# Nanobody substitutions at the surface of ribosomal protein bS6

A strand lysine marked the binding site on the target, bacterial small ribosomal subunit protein bS6. The starting nanobody met it with a salt bridge, backbone hydrogen bonds and an aromatic ring, all from CDR3, while CDR2 lay against a neighbouring helix. All structures and outcomes here were computed, not measured.

Target sequence: MRRYEVMLILPAEADESVIGQAVERITKVVAEGGGAVGNIDRWGRKRLAFEIAKQNEGYYVVVDFAAEPTVITELERTLHLADEVLRFKVVVKGAAA

Starting nanobody: EVQLVESGGGVVQPGGSLRLSCAASGFIESIGEMYWYRQAAGIERELIASITTFGFAYYVDSVKGRFTISRDNSENTMYLQMNSLRAEDTGLYYCASDDASVLTFDPEDFYWGQGTLVTVSS

Co-folded model of the target and the binder:
Amino acid sequence: MRRYEVMLILPAEADESVIGQAVERITKVVAEGGGAVGNIDRWGRKRLAFEIAKQNEGYYVVVDFAAEPTVITELERTLHLADEVLRFKVVVKGAAA
Amino acid sequence: EVQLVESGGGVVQPGGSLRLSCAASGFIESIGEMYWYRQAAGIERELIASITTFGFAYYVDSVKGRFTISRDNSENTMYLQMNSLRAEDTGLYYCASDDASVLTFDPEDFYWGQGTLVTVSS
């Protein structure tokens, strides 16, 4: 079990329903893999450093979670298929490199 | 420090193929997602493909179906297989990487290679 963060970029105009849907995708995959979601930090609207899907801004959300490393592949697959997720990045936090 | 070195560029006919390589060295544990960018003359660099440390690949529409990104973590090397090349694919191709421990997509924070030139002409 390791600690992770995932940063999501959602459409800049994402509302609570869209944000909730994206977070729920993470929660479901993590929980099915025996992990747990922790803090959910909304960074809000930010300019993109490069154009994604012809957009110059996005809504950033960072979610802390604990999971087995094998869960990360399924999480990335799920987020890749999610229409509301423009971009994401998973980073490892904690002891394991 | 991380060093990225591209190779495999050259001159090819329309419809042809090339395979680019990006060899990483130095503090390879810092290498996160890896990227291919290209820059045609007079145009800003544009992202064309990326691949996560876990192997998920992303492509812009203009190359989807023609280009395949891959990485071999045991060799610390990323590849770009370019098929069905067109004249508009001509440009300088850059390898880039973010830092595996930092939450950012800002290209100013990436590690960058020097570029390898691809020319598609008859």

Numbering runs sequentially along each chain rather than by an antibody scheme. Every substitution was made in the best nanobody so far, the incumbent.

## 1. Y58K + A100E

Y58 in CDR2 grazed target F88, and A100 in CDR3 grazed target V91 and V92. Next to the incumbent, this design was predicted to bind worse. It could not be placed reliably, leaving the role of each new charge unclear.

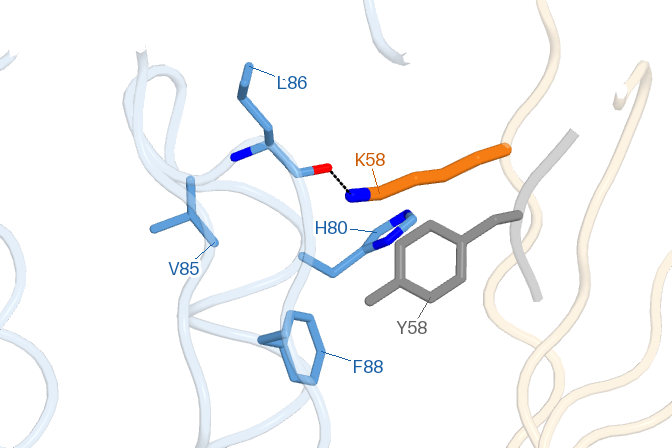
Y58K near target H80, L86 and F88, with the old side chain gray, the new one orange and target residues blue. Only one of the repeated predictions is pictured each time, with dashes for its possible hydrogen bonds; the text follows the consensus of the predictions, so the two can differ.

## 2. D106P + P107L

In CDR3, D106 brushed target A49 and P107 rested against target F50. With both replaced, binding was expected to weaken greatly. No dependable pose emerged; moving a backbone-restricting proline may have reshaped the loop.

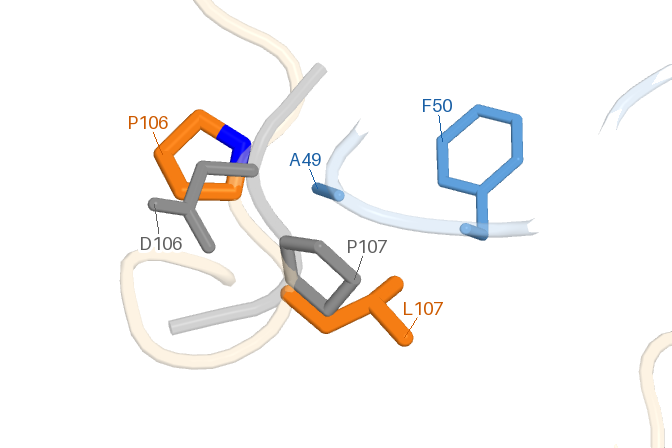
D106P + P107L beside target A49 and F50.

## 3. F56W + D99Q

F56 in CDR2 lay against target helix residues E76, R77 and H80, while D99 in CDR3 made a backbone hydrogen bond to target K89. So altered, the nanobody was predicted to bind about as before. Both new residues kept those contacts, suggesting room for a larger ring on the helix.

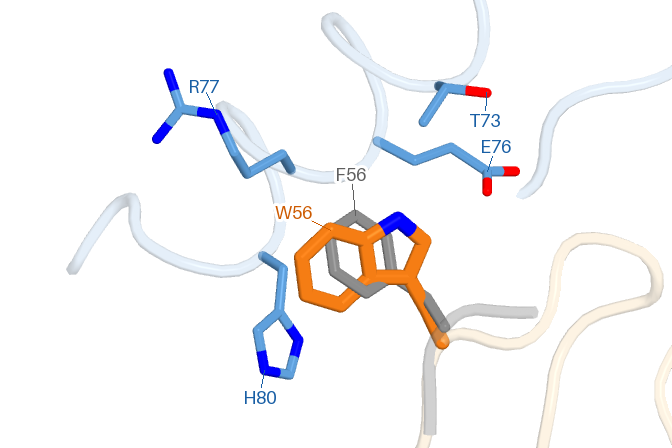
F56W beside target E76, R77 and H80.

## 4. D99E + V102A

Both CDR3 residues formed backbone hydrogen bonds to target K89. Compared with the incumbent, this design was modelled to bind about equally well. Both bonds survived, presumably because they required no particular side chain.

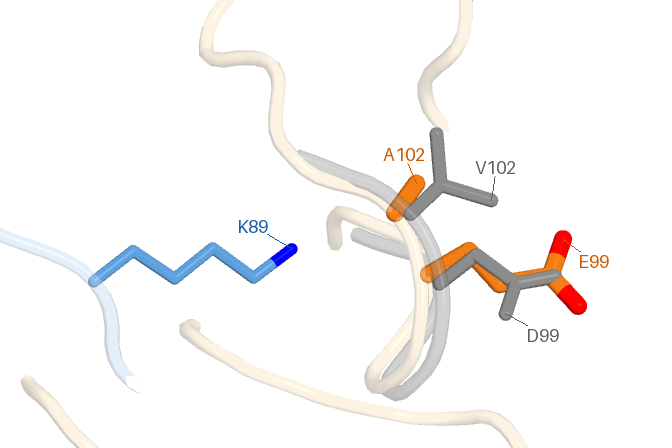
D99E + V102A around target K89.

## 5. A100W + L103M

A100 skimmed target V91 and V92, while L103, also in CDR3, nestled among target E5, M7, V62 and V91. With these substitutions, binding was expected to weaken. The pose was uncertain, so neither the bulky tryptophan nor the flexible methionine could be singled out.

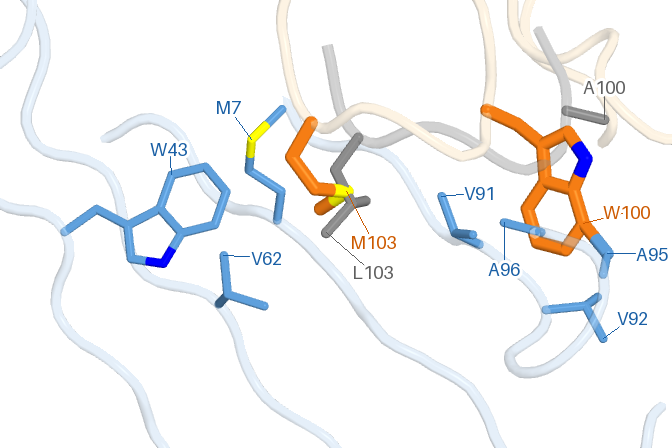
A100W + L103M near target M7, V62, V91 and V92.

## 6. D99E + F105I

D99 bonded through its backbone to target K89, and F105 in CDR3 spanned target M7, I9, F50, R87, F88 and K89. The resulting nanobody was predicted to bind much as before. E99 kept the bond and I105 retained only M7 and F50, suggesting that the ring's reach was dispensable.

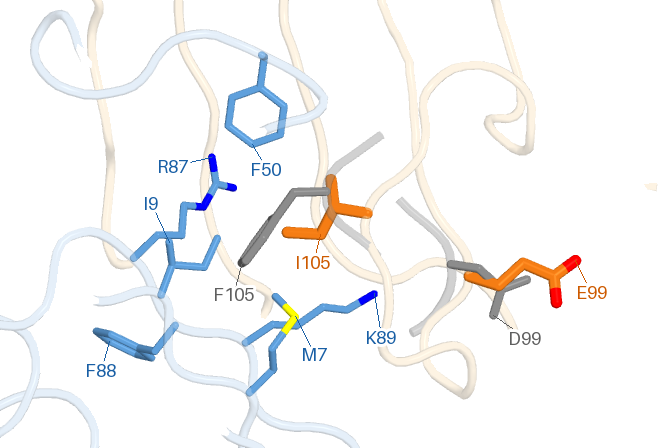
D99E + F105I with target M7, F50, R87 and K89.

## 7. E33Y

E33 in CDR1 made only glancing contact with target R87. Next to the incumbent, the tyrosine design was predicted to bind far better, and it took over.

Y33 lay against target F88 and K89 and hydrogen-bonded to target E76 and the V90 backbone. Binder T52 and D98 also gained packing against F88 and K89, respectively. Tyrosine probably suited this junction of helix and strand because its ring covered nonpolar surface while its hydroxyl reached polar partners.

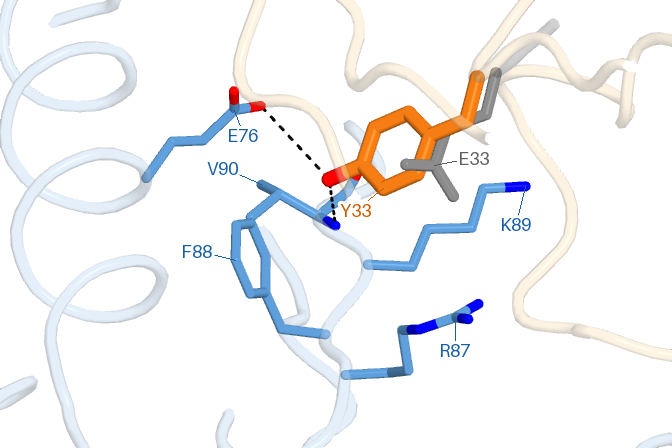
E33Y among target E76, F88, K89 and V90.

## 8. Y33Q + F56N

Y33 linked target E76 with F88, K89 and V90, while F56 covered the target helix. With amides replacing both rings, binding was expected to weaken sharply. Q33 only skimmed F88 and K89, and N56 traded helix packing for a hydrogen bond to E76. Lost aromatic surface at either position was a plausible cause.

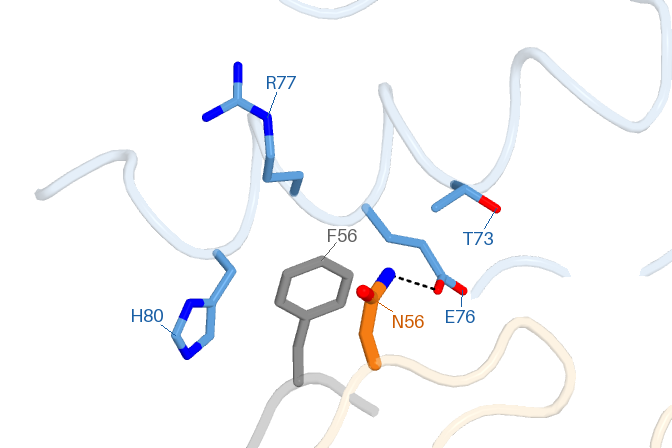
F56N alongside target E76, R77 and H80.

## 9. V102Y

V102 met target K89 through a backbone hydrogen bond. Carrying tyrosine there, the nanobody was predicted to bind about as readily. The bond persisted, and the ring apparently found nothing further to engage.

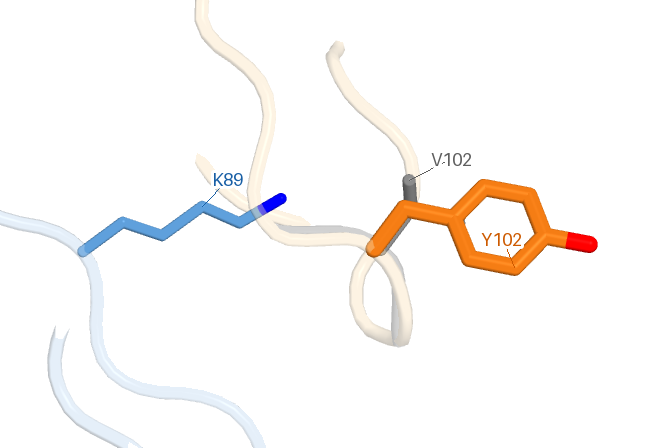
V102Y next to target K89.

## 10. F105A

F105 covered target M7, I9, F50 and R87 through K89. Against the incumbent, the alanine design was modelled to bind about equally well. A105 merely brushed target A49, but binder L103 and T104 gained contact with target W43, which may have compensated.

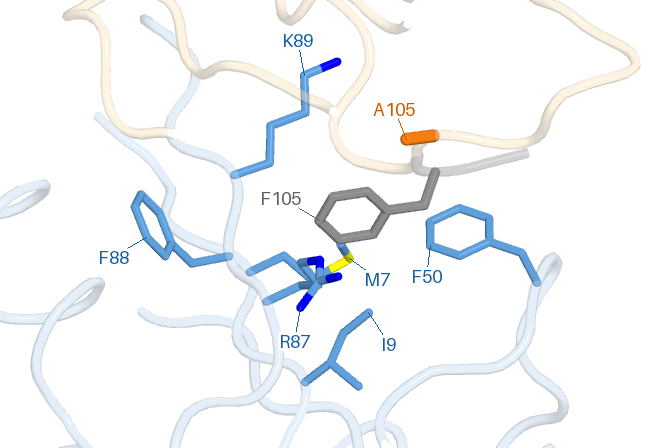
F105A near target M7, I9, F50 and R87.

## 11. D98S

D98 in CDR3 lay against target K89 and formed a salt bridge with it. With serine there, binding was expected to weaken greatly. The complex could not be modelled with confidence, but the likely cause was the lost charge pair, which a short neutral side chain cannot supply.

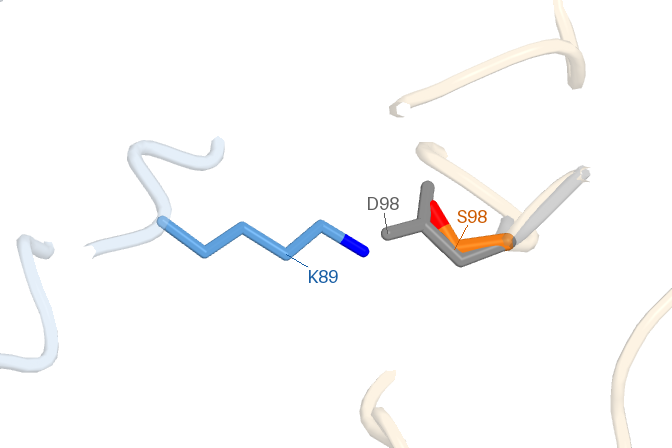
D98S beside target K89, with the variant laid onto the earlier design's pose.

## 12. A57L + F105L

A57 in CDR2 grazed target H80, and F105 covered the patch around target M7. This nanobody was predicted to bind far less readily. L57 found no stable partner, and L105 lost target I9 and F50. Since position 105 had tolerated even alanine, bulk at 57 was the likelier problem.

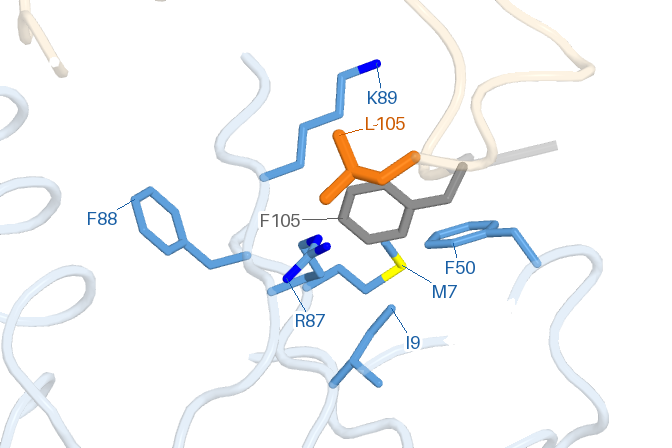
F105L among target M7, I9, F50 and K89.

## 13. V102A + F105L

V102 made a backbone bond to target K89, which F105 also touched along with the M7 patch. Relative to the incumbent, this design was predicted to bind better, and both substitutions were carried forward.

A102 kept the bond, L105 contacted target M7 and K89, and binder L103 reached target W43, although Y33 lost its bond to target E76. These contacts did not clearly explain the gain, and neither substitution was tested alone.

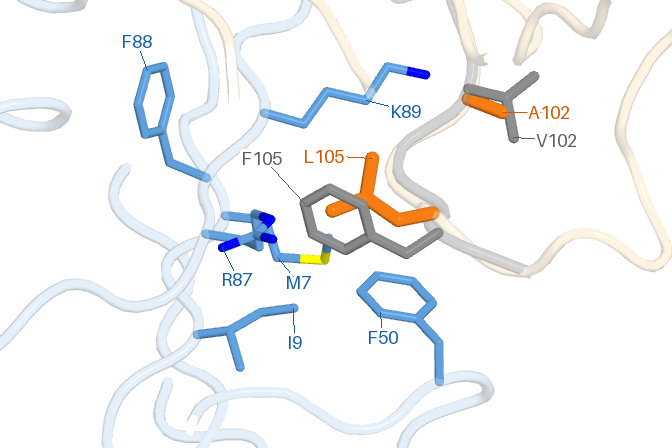
V102A + F105L near target M7, F50 and K89.

## 14. A57T + Y58R

A57 now made a backbone hydrogen bond to target H80, and Y58 leaned on target H80 and R87. With both replaced, binding was expected to fall steeply. T57 scarcely reached H80, and R58 bonded instead to the target L86 backbone. A branched residue at 57, or positive charge near R87, may have displaced CDR2.

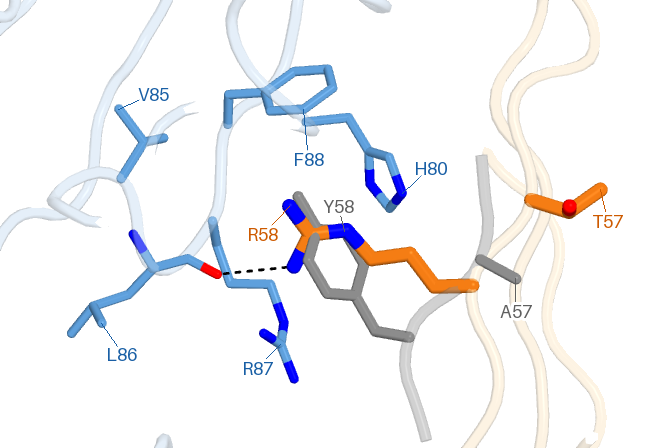
A57T + Y58R beside target H80, L86 and R87.

## 15. Y58L + L105Q

Y58 contacted target H80 and R87, and L105 contacted target M7 and K89. So modified, the nanobody was predicted to bind much less readily. L58 kept only R87 and Q105 only K89, while binder F54 and A57 lost backbone bonds to the helix. A loosened CDR2, a polar group near M7, or both could have been responsible.

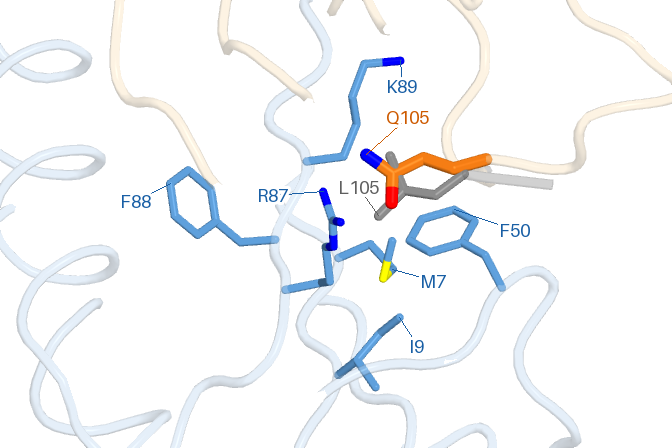
L105Q near target M7, F50 and K89.

## 16. T104L + L105F

T104 in CDR3 only skimmed target M7 and K89, which L105 touched more fully. Next to the incumbent, this design was modelled to bind better and replaced it.

L104 settled against target M7, W43 and Y60, and the restored F105 regained target I9, F50 and R87. Leucine probably covered a hydrophobic patch that the shorter, polar threonine could not, though this comparison did not separate the two substitutions.

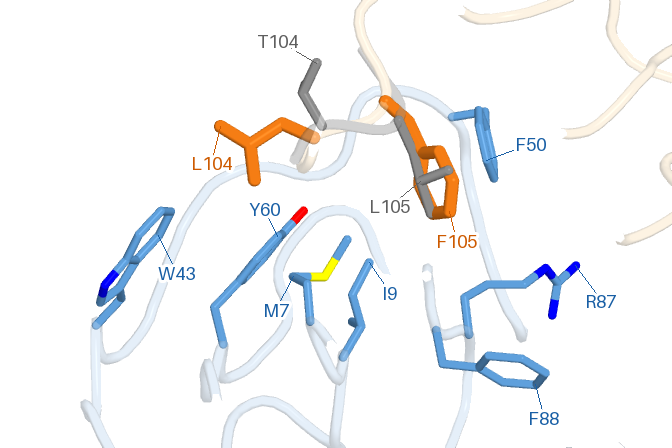
T104L + L105F with target M7, W43, F50 and Y60.

## 17. F56N + A100Y

F56 covered target E76, R77 and H80, while A100 lightly touched target K89 and V91. With these substitutions, binding was expected to weaken greatly. N56 hydrogen-bonded to target E76 and the T73 backbone, and Y100 remained peripheral. As in design 8, polar bonds seemed a poor exchange for the ring, though F56N was never isolated.

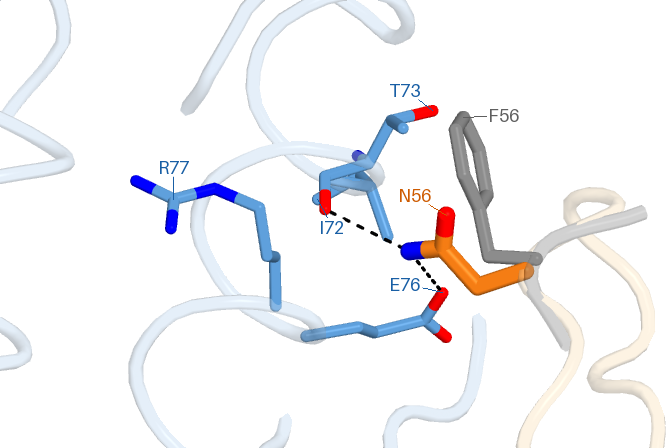
F56N near target T73, E76 and R77, with the old binder laid onto the new pose.

## 18. Y33E + L104S

Y33 engaged target F88, K89 and V90, and L104 covered target M7, W43 and Y60. The resulting nanobody was predicted to bind far less readily. E33 formed a salt bridge with target R87, while S104 only grazed M7 and K89. The new charge pair apparently could not offset the lost packing.

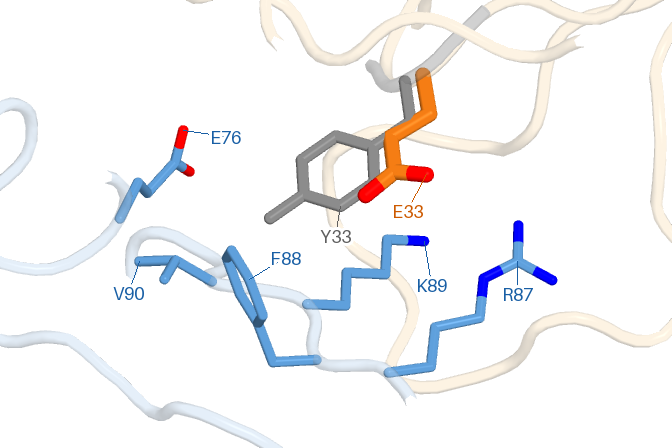
Y33E among target R87, F88, K89 and V90.

## 19. Y58N + L104T

Y58 rested against target H80 and R87, and L104 against target M7, W43 and Y60. Compared with the incumbent, this design was predicted to bind far worse. N58 and T104 made only marginal contacts, and binder F54 and A57 lost backbone bonds to the helix. The smaller polar residues probably left both patches uncovered.

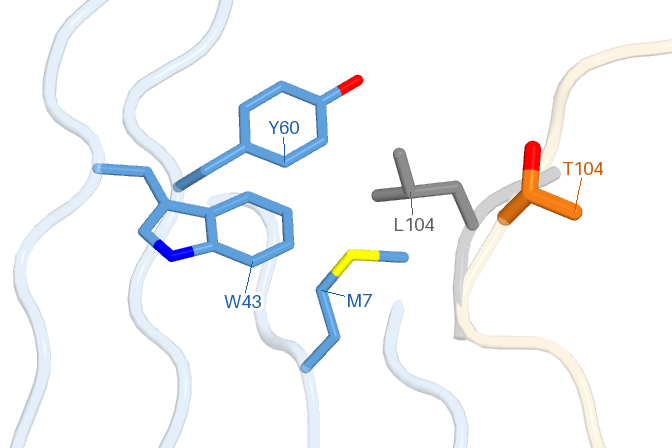
L104T beside target M7, W43 and Y60.

## The final design and the target's preferences

Design 16 was the best overall and was predicted to bind far better than the start, with a confidently modelled interface. Its net substitutions were E33Y + V102A + T104L.

Final nanobody: EVQLVESGGGVVQPGGSLRLSCAASGFIESIGYMYWYRQAAGIERELIASITTFGFAYYVDSVKGRFTISRDNSENTMYLQMNSLRAEDTGLYYCASDDASALLFDPEDFYWGQGTLVTVSS

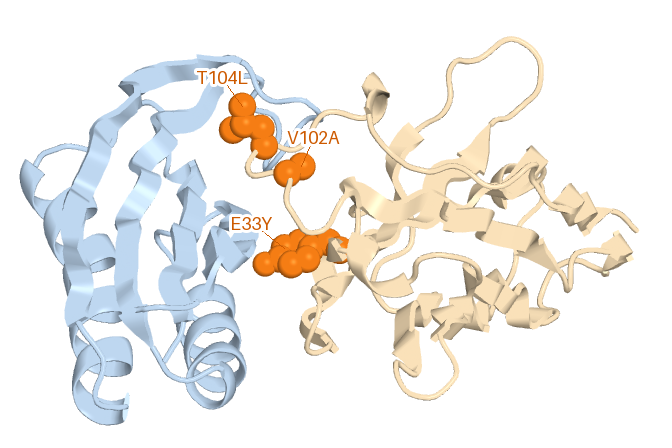
The whole final complex, with the target pale blue, the binder pale orange and side chains that differ from the start as orange spheres.

The predictions most clearly favored two binder residues around target K89: tyrosine at 33, combining packing with hydrogen bonding, and aspartate at 98 for the salt bridge. Paired substitutions, which gave less direct evidence, favored aromatic residues at 56 and 58 along the target helix, with a small alanine between them. They also favored leucines at 103 and 104 over target M7 and W43.

Binder positions 99 and 102 bonded through the backbone and accepted varied side chains, while 105 tolerated nonpolar residues of several sizes. The predictions argued against removing the charge at 98 or placing small polar residues at 33, 56, 58 or 104, even where these made new bonds. Enlarging 57 or 100 and moving the CDR3 proline also appeared only in designs expected to bind worse.